Scientist: The target is a BTB/POZ domain protein from Botryosphaeriaceae.

Target sequence: MSVDPCDDPIAPLLEVVRSHFNSETFSDVDVVCANDDAYKCHRLVLSQSPVLAKALDPQLGFKESTRGVIELNNDDPSAVKAMLEFLYTFDYTDPNGADYSKILLFDAEMYALGEIYAISSLKKLAKKRFQDMFERPLDGHIIAPAIRAIYDTTPETDRGLRDVVVASCKPRIRSLLKDDDFNEMMDNVGPFGKDLLLYKDDYTFIPVEEFQRRQKNGTRLLMRVSYCITELRPESR

Starting minibinder: MREEYKEFKAAVLAKGRITADELEALLRKYLGDELGDEIFRKLIRTHKRTLYNGTMNASYIAKLFQAHLLARR

Predicted complex (target, then binder):
């Protein structure tokens, strides 16, 4: 979602907020991590999280409000930094360079953090970043740790990341099962295996009339009824 | 701040993975029946579906506990 900055009336406000990430200017609360890293923060900005807003509500009288300190000792310091960055800039920087396995794990962690702190927009961004990683084929040993993490940190009813990995893995499942790490993960994460079995592939028989209707939209299809399945999937060659 | 919260978190993390029954028992042991039951119901209601082969990730439970304390305390 992009707007020409010169024409967007909210852009100056967003720039002011962005420029205050970890700034003492107008700061009224510190966030302290397990490793004693500390960030100068602003209660108004942190109130994007209902969880943090309650901790800082002066009418509730919690020590965080009176001391002006929030201690996040059970969260990974890198994830705390990324969450705070998101609250100020509406994006976050992955600390993991080009290590795709760690990038997937970090985005899954940020998805979980968005749920824990009730920041639904952070959940959405983390899901999009996670999903974008699958625009290229990833090896099973890269994907397997992420699947373990997802099934360990989301309830069964939260399909956000689970549907991404199932949809990405199902078309390639025979190849992925040749990877030893992926195969071992399949042995240990039974719910993922059940999700794969229940997943509806884009391989469906459709009536010829429906196929012809979709074809009028400029998509070239090589189809008779018996072949419609192949051209409905967005698979690469 | 509270020593029993630190002891509860250490006991949870030591398990690596924890059943709902184990979580309930630890909450009652360190926080008493009334507060322990209140927190157990809130953690399980929100996150019961994170069970994975009958157990839950202890590190994730510790994170949920911390967030609950922030929102309640």
């Amino acid at each position: 979602m992009s707007v020409d900055p010169c024409d967007d009336p909210i852009a100056p406000l967003l720039e002011v907020v962005r420029s205050h990430f970890n700034s003492e200017t107008f700061s009224d609360v510190d966030v302290v991590c397990a490793n004693d890293d500390a960030y100068k923060c602003h209660r108004l900005v942190l109130s994007q999280s209902p969880v943090l807003a309650k901790a800082l509500d002066p009418q509730l009288g919690f020590k965080e409000s009176t001391r002006g300190v929030i201690e996040l000792n059970n969260d990974d310091p890198s994830a705390v930094k990324a969450m705070l960055e998101f609250l100020y800039t509406f994006d976050y920087t992955d600390p993991n360079g080009a290590d795709y396995s760690k990038i997937l794990l970090f985005d899954a962690e940020m998805y979980a953090l968005g749920e824990i702190y009730a920041i639904s927009s952070l959940k959405k961004l983390a899901k999009k970043r996670f999903q974008d990683m699958f625009e290229r084929p990833l090896d099973g040993h890269i994907i397997a740790p992420a699947i373990r993490a997802i099934y360990d940190t989301t309830p069964e009813t939260d399909r956000g990341l689970r549907d991404v990995v199932v949809a990405s893995c199902k078309p390639r499942i025979r190849s992925l099962l040749k990877d030893d790490d992926f195969n071992e993960m399949m042995d240990n994460v039974g719910p993922f295996g059940k999700d794969l079995l229940l997943y509806k592939d884009d391989y469906t028989f459709i009536p010829v009339e429906e196929f012809q209707r979709r074809q009028k939209n400029g998509t070239r299809l090589l189809m008779r009824v018996s072949y419609c399945i192949t051209e409905l999937r967005p698979e690469s060659r | 701040m509270r020593e029993e919260y630190k002891e509860f978190k250490a006991a949870v993390l030591a398990k690596g993975r924890i059943t709902a029954d184990e979580l309930e028992a630890l909450l009652r042991k360190y926080l008493g029946d009334e507060l322990g039951d209140e927190i157990f119901r809130k953690l399980i209601r929100t996150h019961k579906r994170t069970l994975y082969n009958g157990t839950m990730n202890a590190s994730y439970i510790a994170k949920l506990f911390q967030a609950h304390l922030l929102a309640r305390r």

All structures and binding outcomes here are computed predictions, not measurements.

What does I44S/Y52R/S59K/K63Q do to the binder? Tyr52 rests on the target's Asn188, Val189 and Pro191, and Lys63 on its Asn74 and Ile116. Ile44 and Ser59 have no steady partners.

Colleague: The variant ranks higher and becomes the baseline. Lys59 forms a salt bridge with target Asp76 and Gln63 hydrogen-bonds to Asp75, while Ser44 and Arg52 make no lasting contact. Matching that acidic loop probably helps, though no swap is isolated.

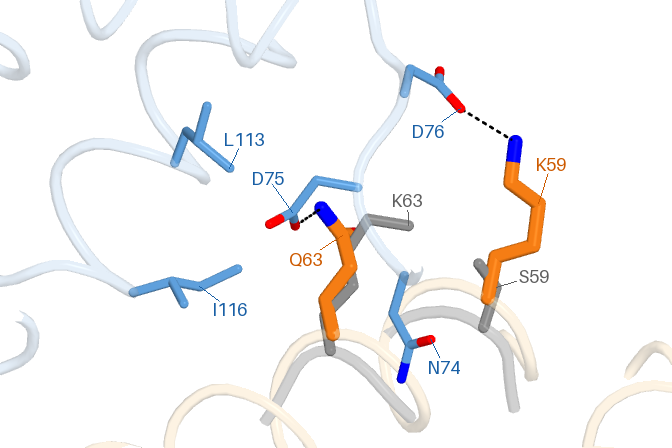
K63Q and S59K near target Asn74, Asp75 and Asp76, with old side chains gray, new ones orange and target residues blue. Throughout, dashed lines are the polar contacts of just the one model drawn; only those that persist from model to model count as bonds in the text.

Scientist: And A62Q/Q63W/A71T? Ala62 touches target Asn74, Gln63 meets Asp75 and Ile116, and Ala71 sits on Val51.

Colleague: It ranks far lower, with no reliable pose. Larger side chains may crowd the fit around the target's Asn74 and Asp75.

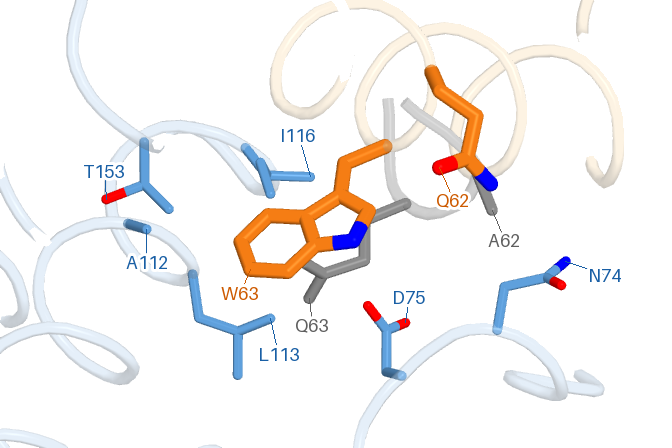
Q63W and A62Q beside target Asn74, Asp75 and Ile116.

Scientist: In K9M/N57F/Y60R/A71L, Lys9 starts out bonded to target Asn74 and Asn57 to Asp152. Tyr60 lies on Ile116 and Thr153, and Ala71 on Val51.

Colleague: That ranks much lower. Arg60 pairs with target Glu109 but leaves Ile116, and Met9 and Phe57 cannot make the old hydrogen bonds. The new salt bridge seems poor compensation.

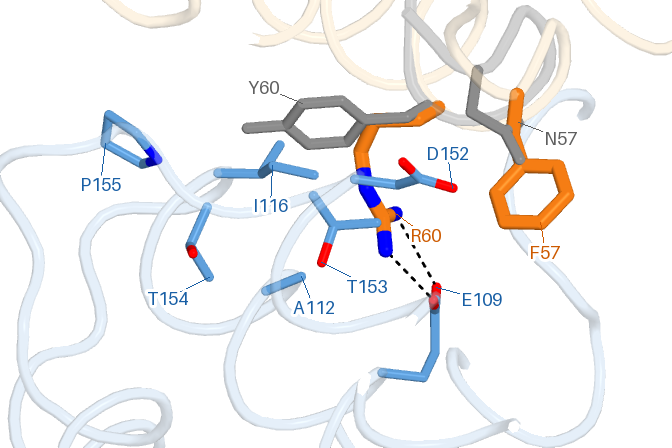
Y60R and N57F near target Glu109, Ile116, Asp152 and Thr153.

Scientist: What about K59H/Q66M/A67I? Lys59 pairs with target Asp76, and Ala67 grazes Val51 and Ile116. Gln66 hydrogen-bonds to Asp75, Tyr117 and the backbone of Asn73 and Asn74.

Colleague: The ranking drops steeply, and the binder has no dependable placement. Methionine lacks glutamine's amide and histidine is mostly uncharged, so both polar anchors probably suffer.

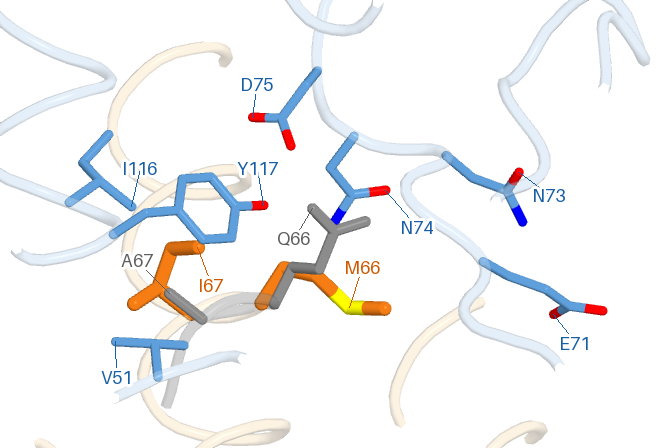
Q66M and A67I, laid onto the earlier pose, near target Val51, Asn74 and Tyr117.

Scientist: How does K9G/T50V/R72S fare? Lys9 bonds to target Asn74, the Thr50 backbone to Glu156, and Arg72 leans on Phe62.

Colleague: It ranks higher, so these swaps carry forward. The pose shifts: Val50 packs against target Asp152, Arg52 forms a salt bridge with it, and Leu13 reaches Asn74. Gly9 and Ser72 touch little, and the backbone bonds to Glu156 go. The reseating may matter more than any single side chain.

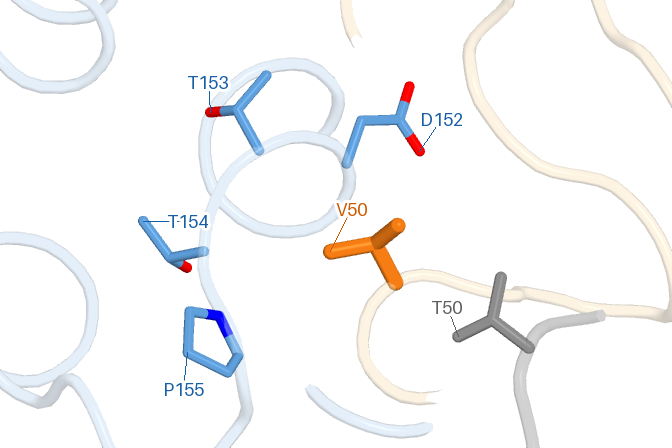
T50V near target Asp152 and Pro155, with the old binder laid onto the new pose.

Scientist: Take L13Q/Q66W/R73Y. Leu13 touches target Asn74, Gln66 has its hydrogen-bond network, and Arg73 contacts Ala55 and Phe62.

Colleague: This one ranks far lower. Gln13 bonds to target Asn74 and Trp66 to the Glu71 backbone, but the original network disappears and Tyr73 finds no partner. An indole probably cannot replace an amide that both donates and accepts hydrogen bonds.

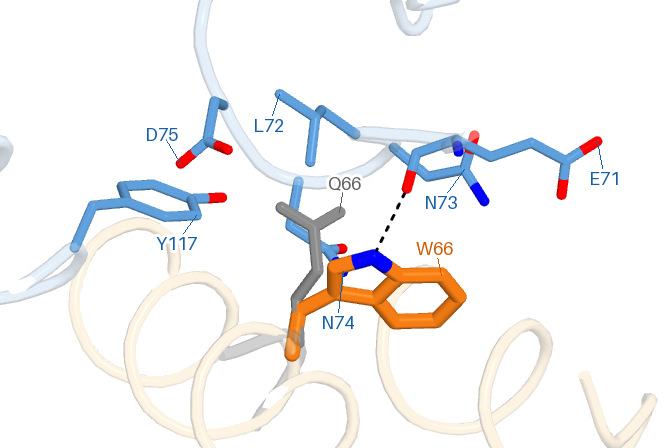
Q66W beside target Glu71, Asn74, Asp75 and Tyr117.

Scientist: And R52Y/K59R/R73L? Arg52 pairs with target Asp152, Lys59 with Asp76 and Glu109, and Arg73 bonds to the Ala55 backbone.

Colleague: It ranks lower. Tyr52 only brushes target Asn188, Arg59 turns to the Asn74 backbone, and Leu73 settles on Leu60. The lost salt bridges are a likely cause, and keeping the charge at 59 does not preserve its partners.

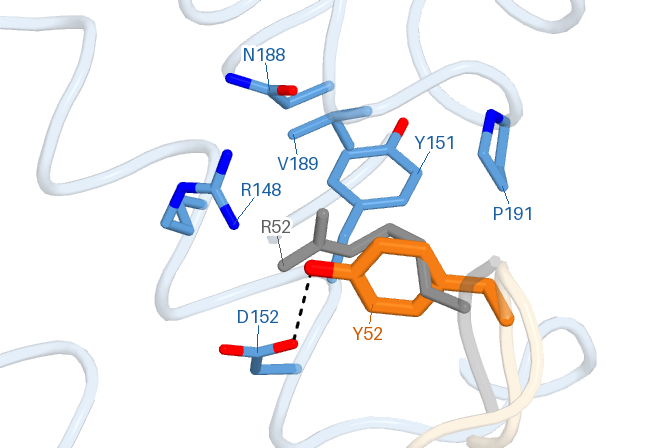
R52Y near target Asp152, Asn188 and Val189.

Scientist: What happens with G9P/R17M/Y60W/A71P? Arg17 pairs with target Asp152, and Tyr60 covers Ile116 and Thr153. Gly9 skims Asn74, and Ala71 skims Val51 and Lys54.

Colleague: It falls far down the ranking, without a credible pose. Prolines could disrupt the binder's helices, methionine cannot form a salt bridge, and tryptophan may be too bulky.

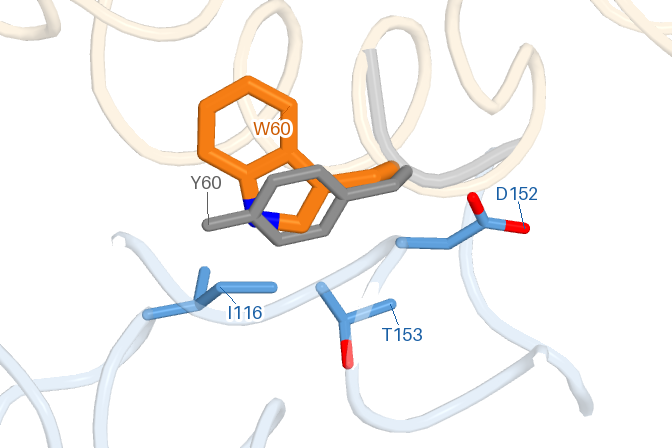
Y60W, laid onto the earlier pose, near target Ile116, Asp152 and Thr153.

Scientist: Consider K6T/G9M/R73Y. Lys6 pairs with target Glu71, Gly9 hardly meets Asn74, and Arg73 holds Ala55 and Phe62.

Colleague: The result ranks much lower. Thr6 loses the salt bridge, Met9 adds little, and Tyr73 just grazes the target's Leu60 to Phe62 stretch. Val50 and Arg52 also leave target Asp152, suggesting the disturbance spreads.

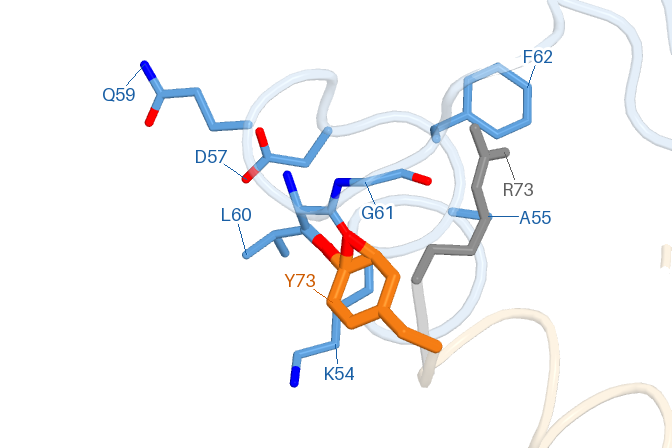
R73Y near target Ala55, Leu60 and Phe62.

Scientist: What of V50A/F65V/Q66E? Val50 packs on target Asp152, Phe65 brushes Asn74, and Gln66 bonds to Asp75, Tyr117 and the nearby backbone.

Colleague: That ranks lower. Ala50 and Val65 lose contact. Glu66 keeps the backbone bonds but puts a negative charge beside target Asp75, so its shape probably fits while its charge repels.

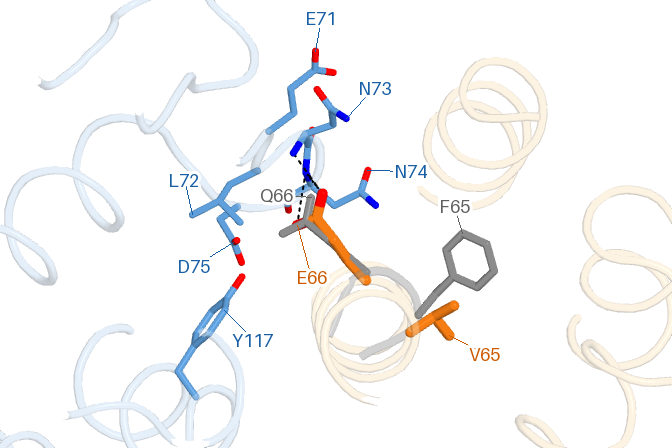
Q66E and F65V near target Asn74, Asp75 and Tyr117.

Scientist: And K6Q/Q66R/R73F? These replace the binder's partners for target Glu71, the Asn73 to Asp75 loop, and Ala55.

Colleague: The variant ranks far lower, and its placement is uncertain. Arginine might seem to suit target Asp75, but it is longer than glutamine and cannot accept hydrogen bonds. The other swaps could equally be responsible.

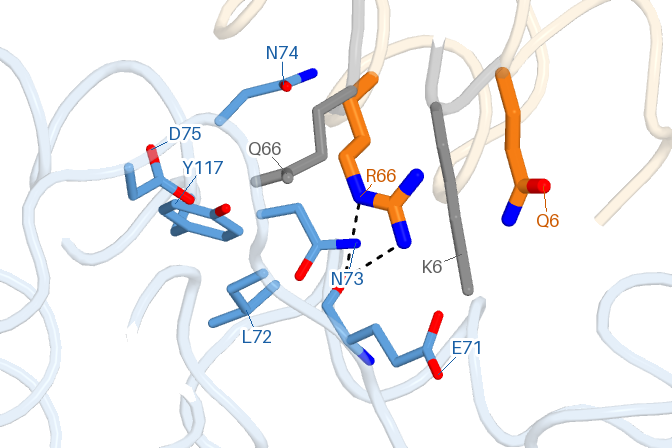
Q66R and K6Q near target Glu71, Asn74 and Asp75.

Scientist: How about T46K/H47M/R49E? Arg49 lies against target Pro155, while Thr46 and His47 touch nothing consistently.

Colleague: It ranks higher and is the new baseline. Glu49 still packs on target Pro155, and Val50 now also reaches Thr153. Lys46 and Met47 stay clear of the target, so contacts explain little of the gain.

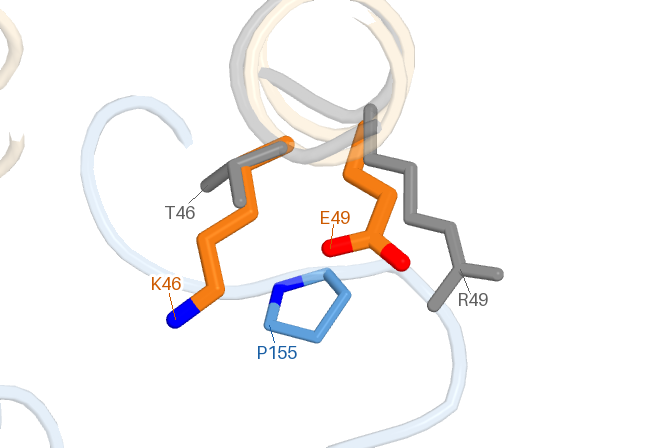
R49E and T46K with target Pro155.

Scientist: What does E7K/Q63R/Q66H do? Glu7 has no steady partner, Gln63 and Gln66 both bond to target Asp75, and Gln66 also holds Tyr117.

Colleague: It ranks far below the baseline, and no trustworthy pose emerges. The site seems to need the reach and bonding pattern of those glutamines, beyond mere polarity.

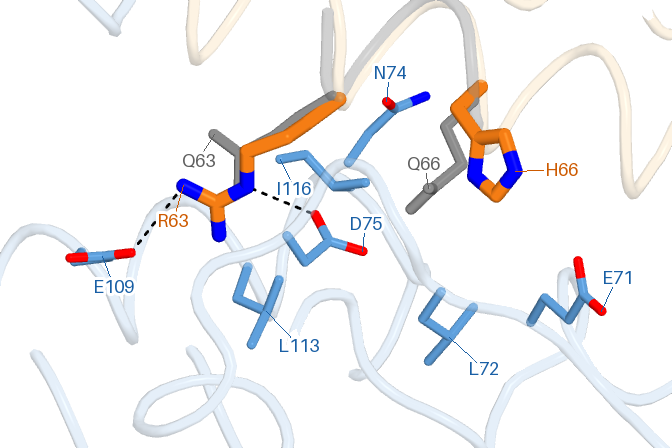
Q66H and Q63R near target Asn74, Asp75 and Ile116.

Scientist: And L35Y/I39V/R45K, in the binder's third helix, where none of these residues has a lasting target contact?

Colleague: The ranking is about the same, and the baseline stays. The replacements also stay off the target, which probably explains the tolerance.

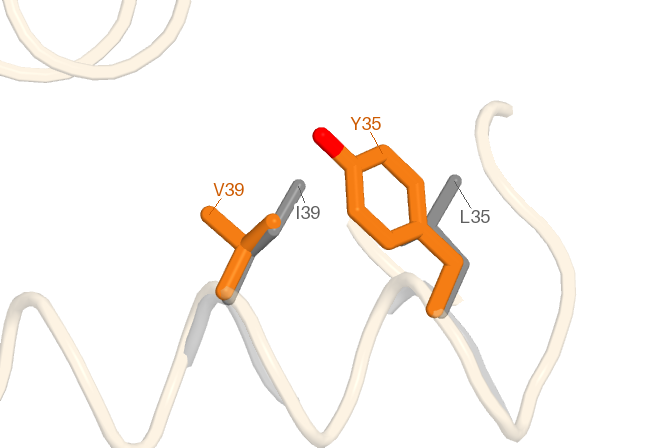
L35Y and I39V, with no target residue close enough to draw.

Scientist: In R17N/V50S/A62N, Arg17 and Val50 both start on target Asp152, Val50 also touches Thr153, and Ala62 sits against Asn74.

Colleague: That ranks much lower, and the pose moves. Asn17 scarcely reaches target Asp152, Ser50 slides to Pro155, and Asn62 bonds to Asn74. New links to Glu115 and Glu156 apparently fail to offset the looser hold on Asp152 and the lost Glu71 salt bridge.

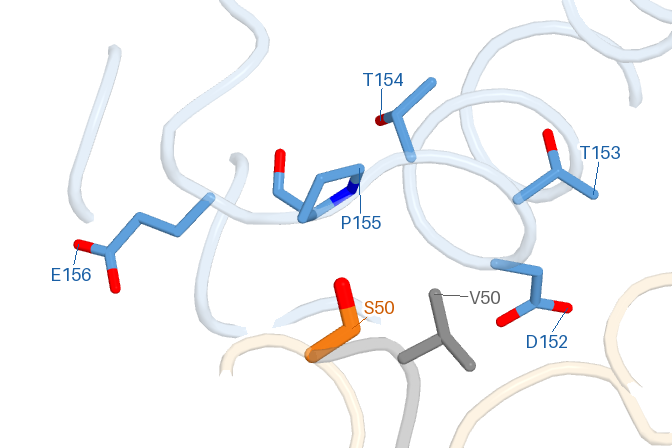
V50S near target Asp152, Thr153 and Pro155.

Scientist: What about R52H/N57K/Q66E/L70Y? Arg52 and Asn57 meet target Asp152, Gln66 bonds to Asp75, and Leu70 packs on Val51, Ala55 and Tyr117.

Colleague: It ranks lower. His52 bonds to the target's Tyr151 backbone but loses the salt bridge, and Lys57 merely packs on Asp152. Tyr70 trades Val51 and Tyr117 for neighbors including Phe62 and Leu72. Glu66 again sits near Asp75, so poorer charge matching may outweigh the added packing.

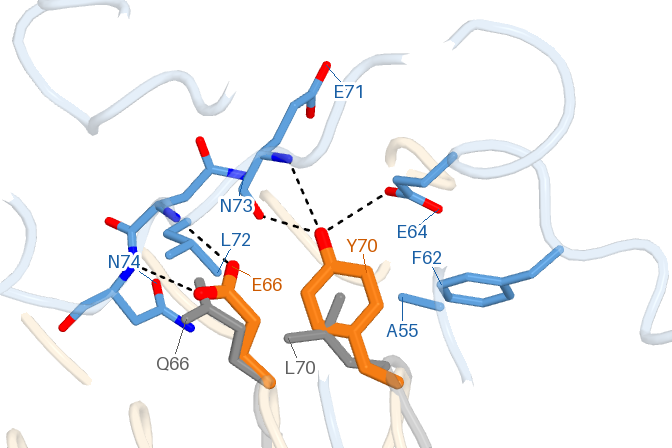
Q66E and L70Y near target Ala55, Phe62, Leu72 and Asn74.

Scientist: And E49R/K59E/Q66R? Glu49 rests on target Pro155, Lys59 pairs with Asp76 and Glu109, and Gln66 ties into Asp75 and Tyr117.

Colleague: This ranks far lower, with no convincing pose. Glu59 would face acidic partners, and Arg66 probably disrupts the hydrogen-bond network.

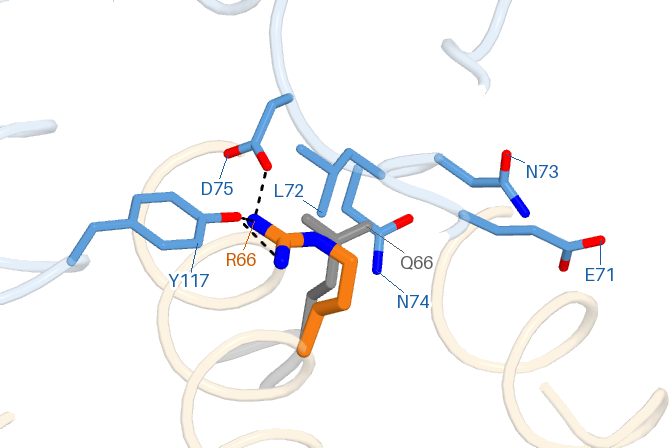
Q66R near target Asn73, Asn74, Asp75 and Tyr117.

Scientist: Which design is best overall?

Colleague: The one combining I44S/Y52R/S59K/K63Q, K9G/T50V/R72S and T46K/H47M/R49E. It ranks far higher than the start, with a confidently predicted interface.

Final sequence: MREEYKEFGAAVLAKGRITADELEALLRKYLGDELGDEIFRKLSRKMKEVLRNGTMNAKYIAQLFQAHLLASR

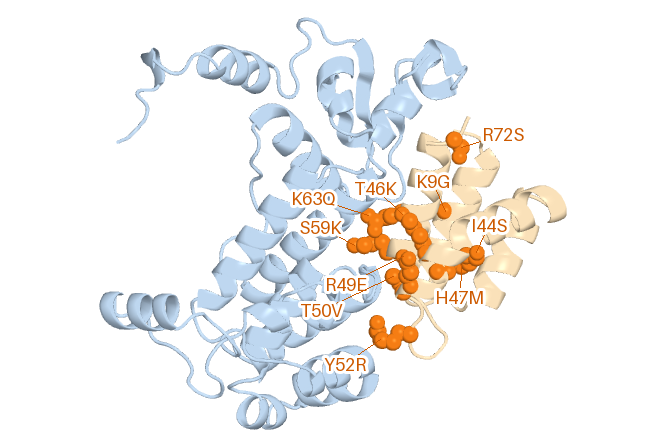
The final complex, with the target pale blue, the binder pale orange and side chains changed from the start as orange spheres.

Scientist: So what does this target want from a binder?

Colleague: The predictions favor neutral amides at binder positions 63 and 66, facing target Asp75. Every variant replacing Gln66 ranks lower, though always alongside other swaps. Positive side chains suit the surrounding acids: Lys59 for target Asp76 and Glu109, Lys6 for Glu71, and Arg17 and Arg52 for Asp152.

They also favor moderately sized packing residues: Tyr60 on target Ile116 and Thr153, Leu70 on Val51, Ala55 and Tyr117, Val50 on Asp152 and Thr153, and a small Ala62 beside Asn74. Arg73 looks worth keeping, although it has no steady contact in the final model. The things to avoid appear to be negative charge at 59 or 66, extra bulk at 62, 63 or 66, and prolines in the helices.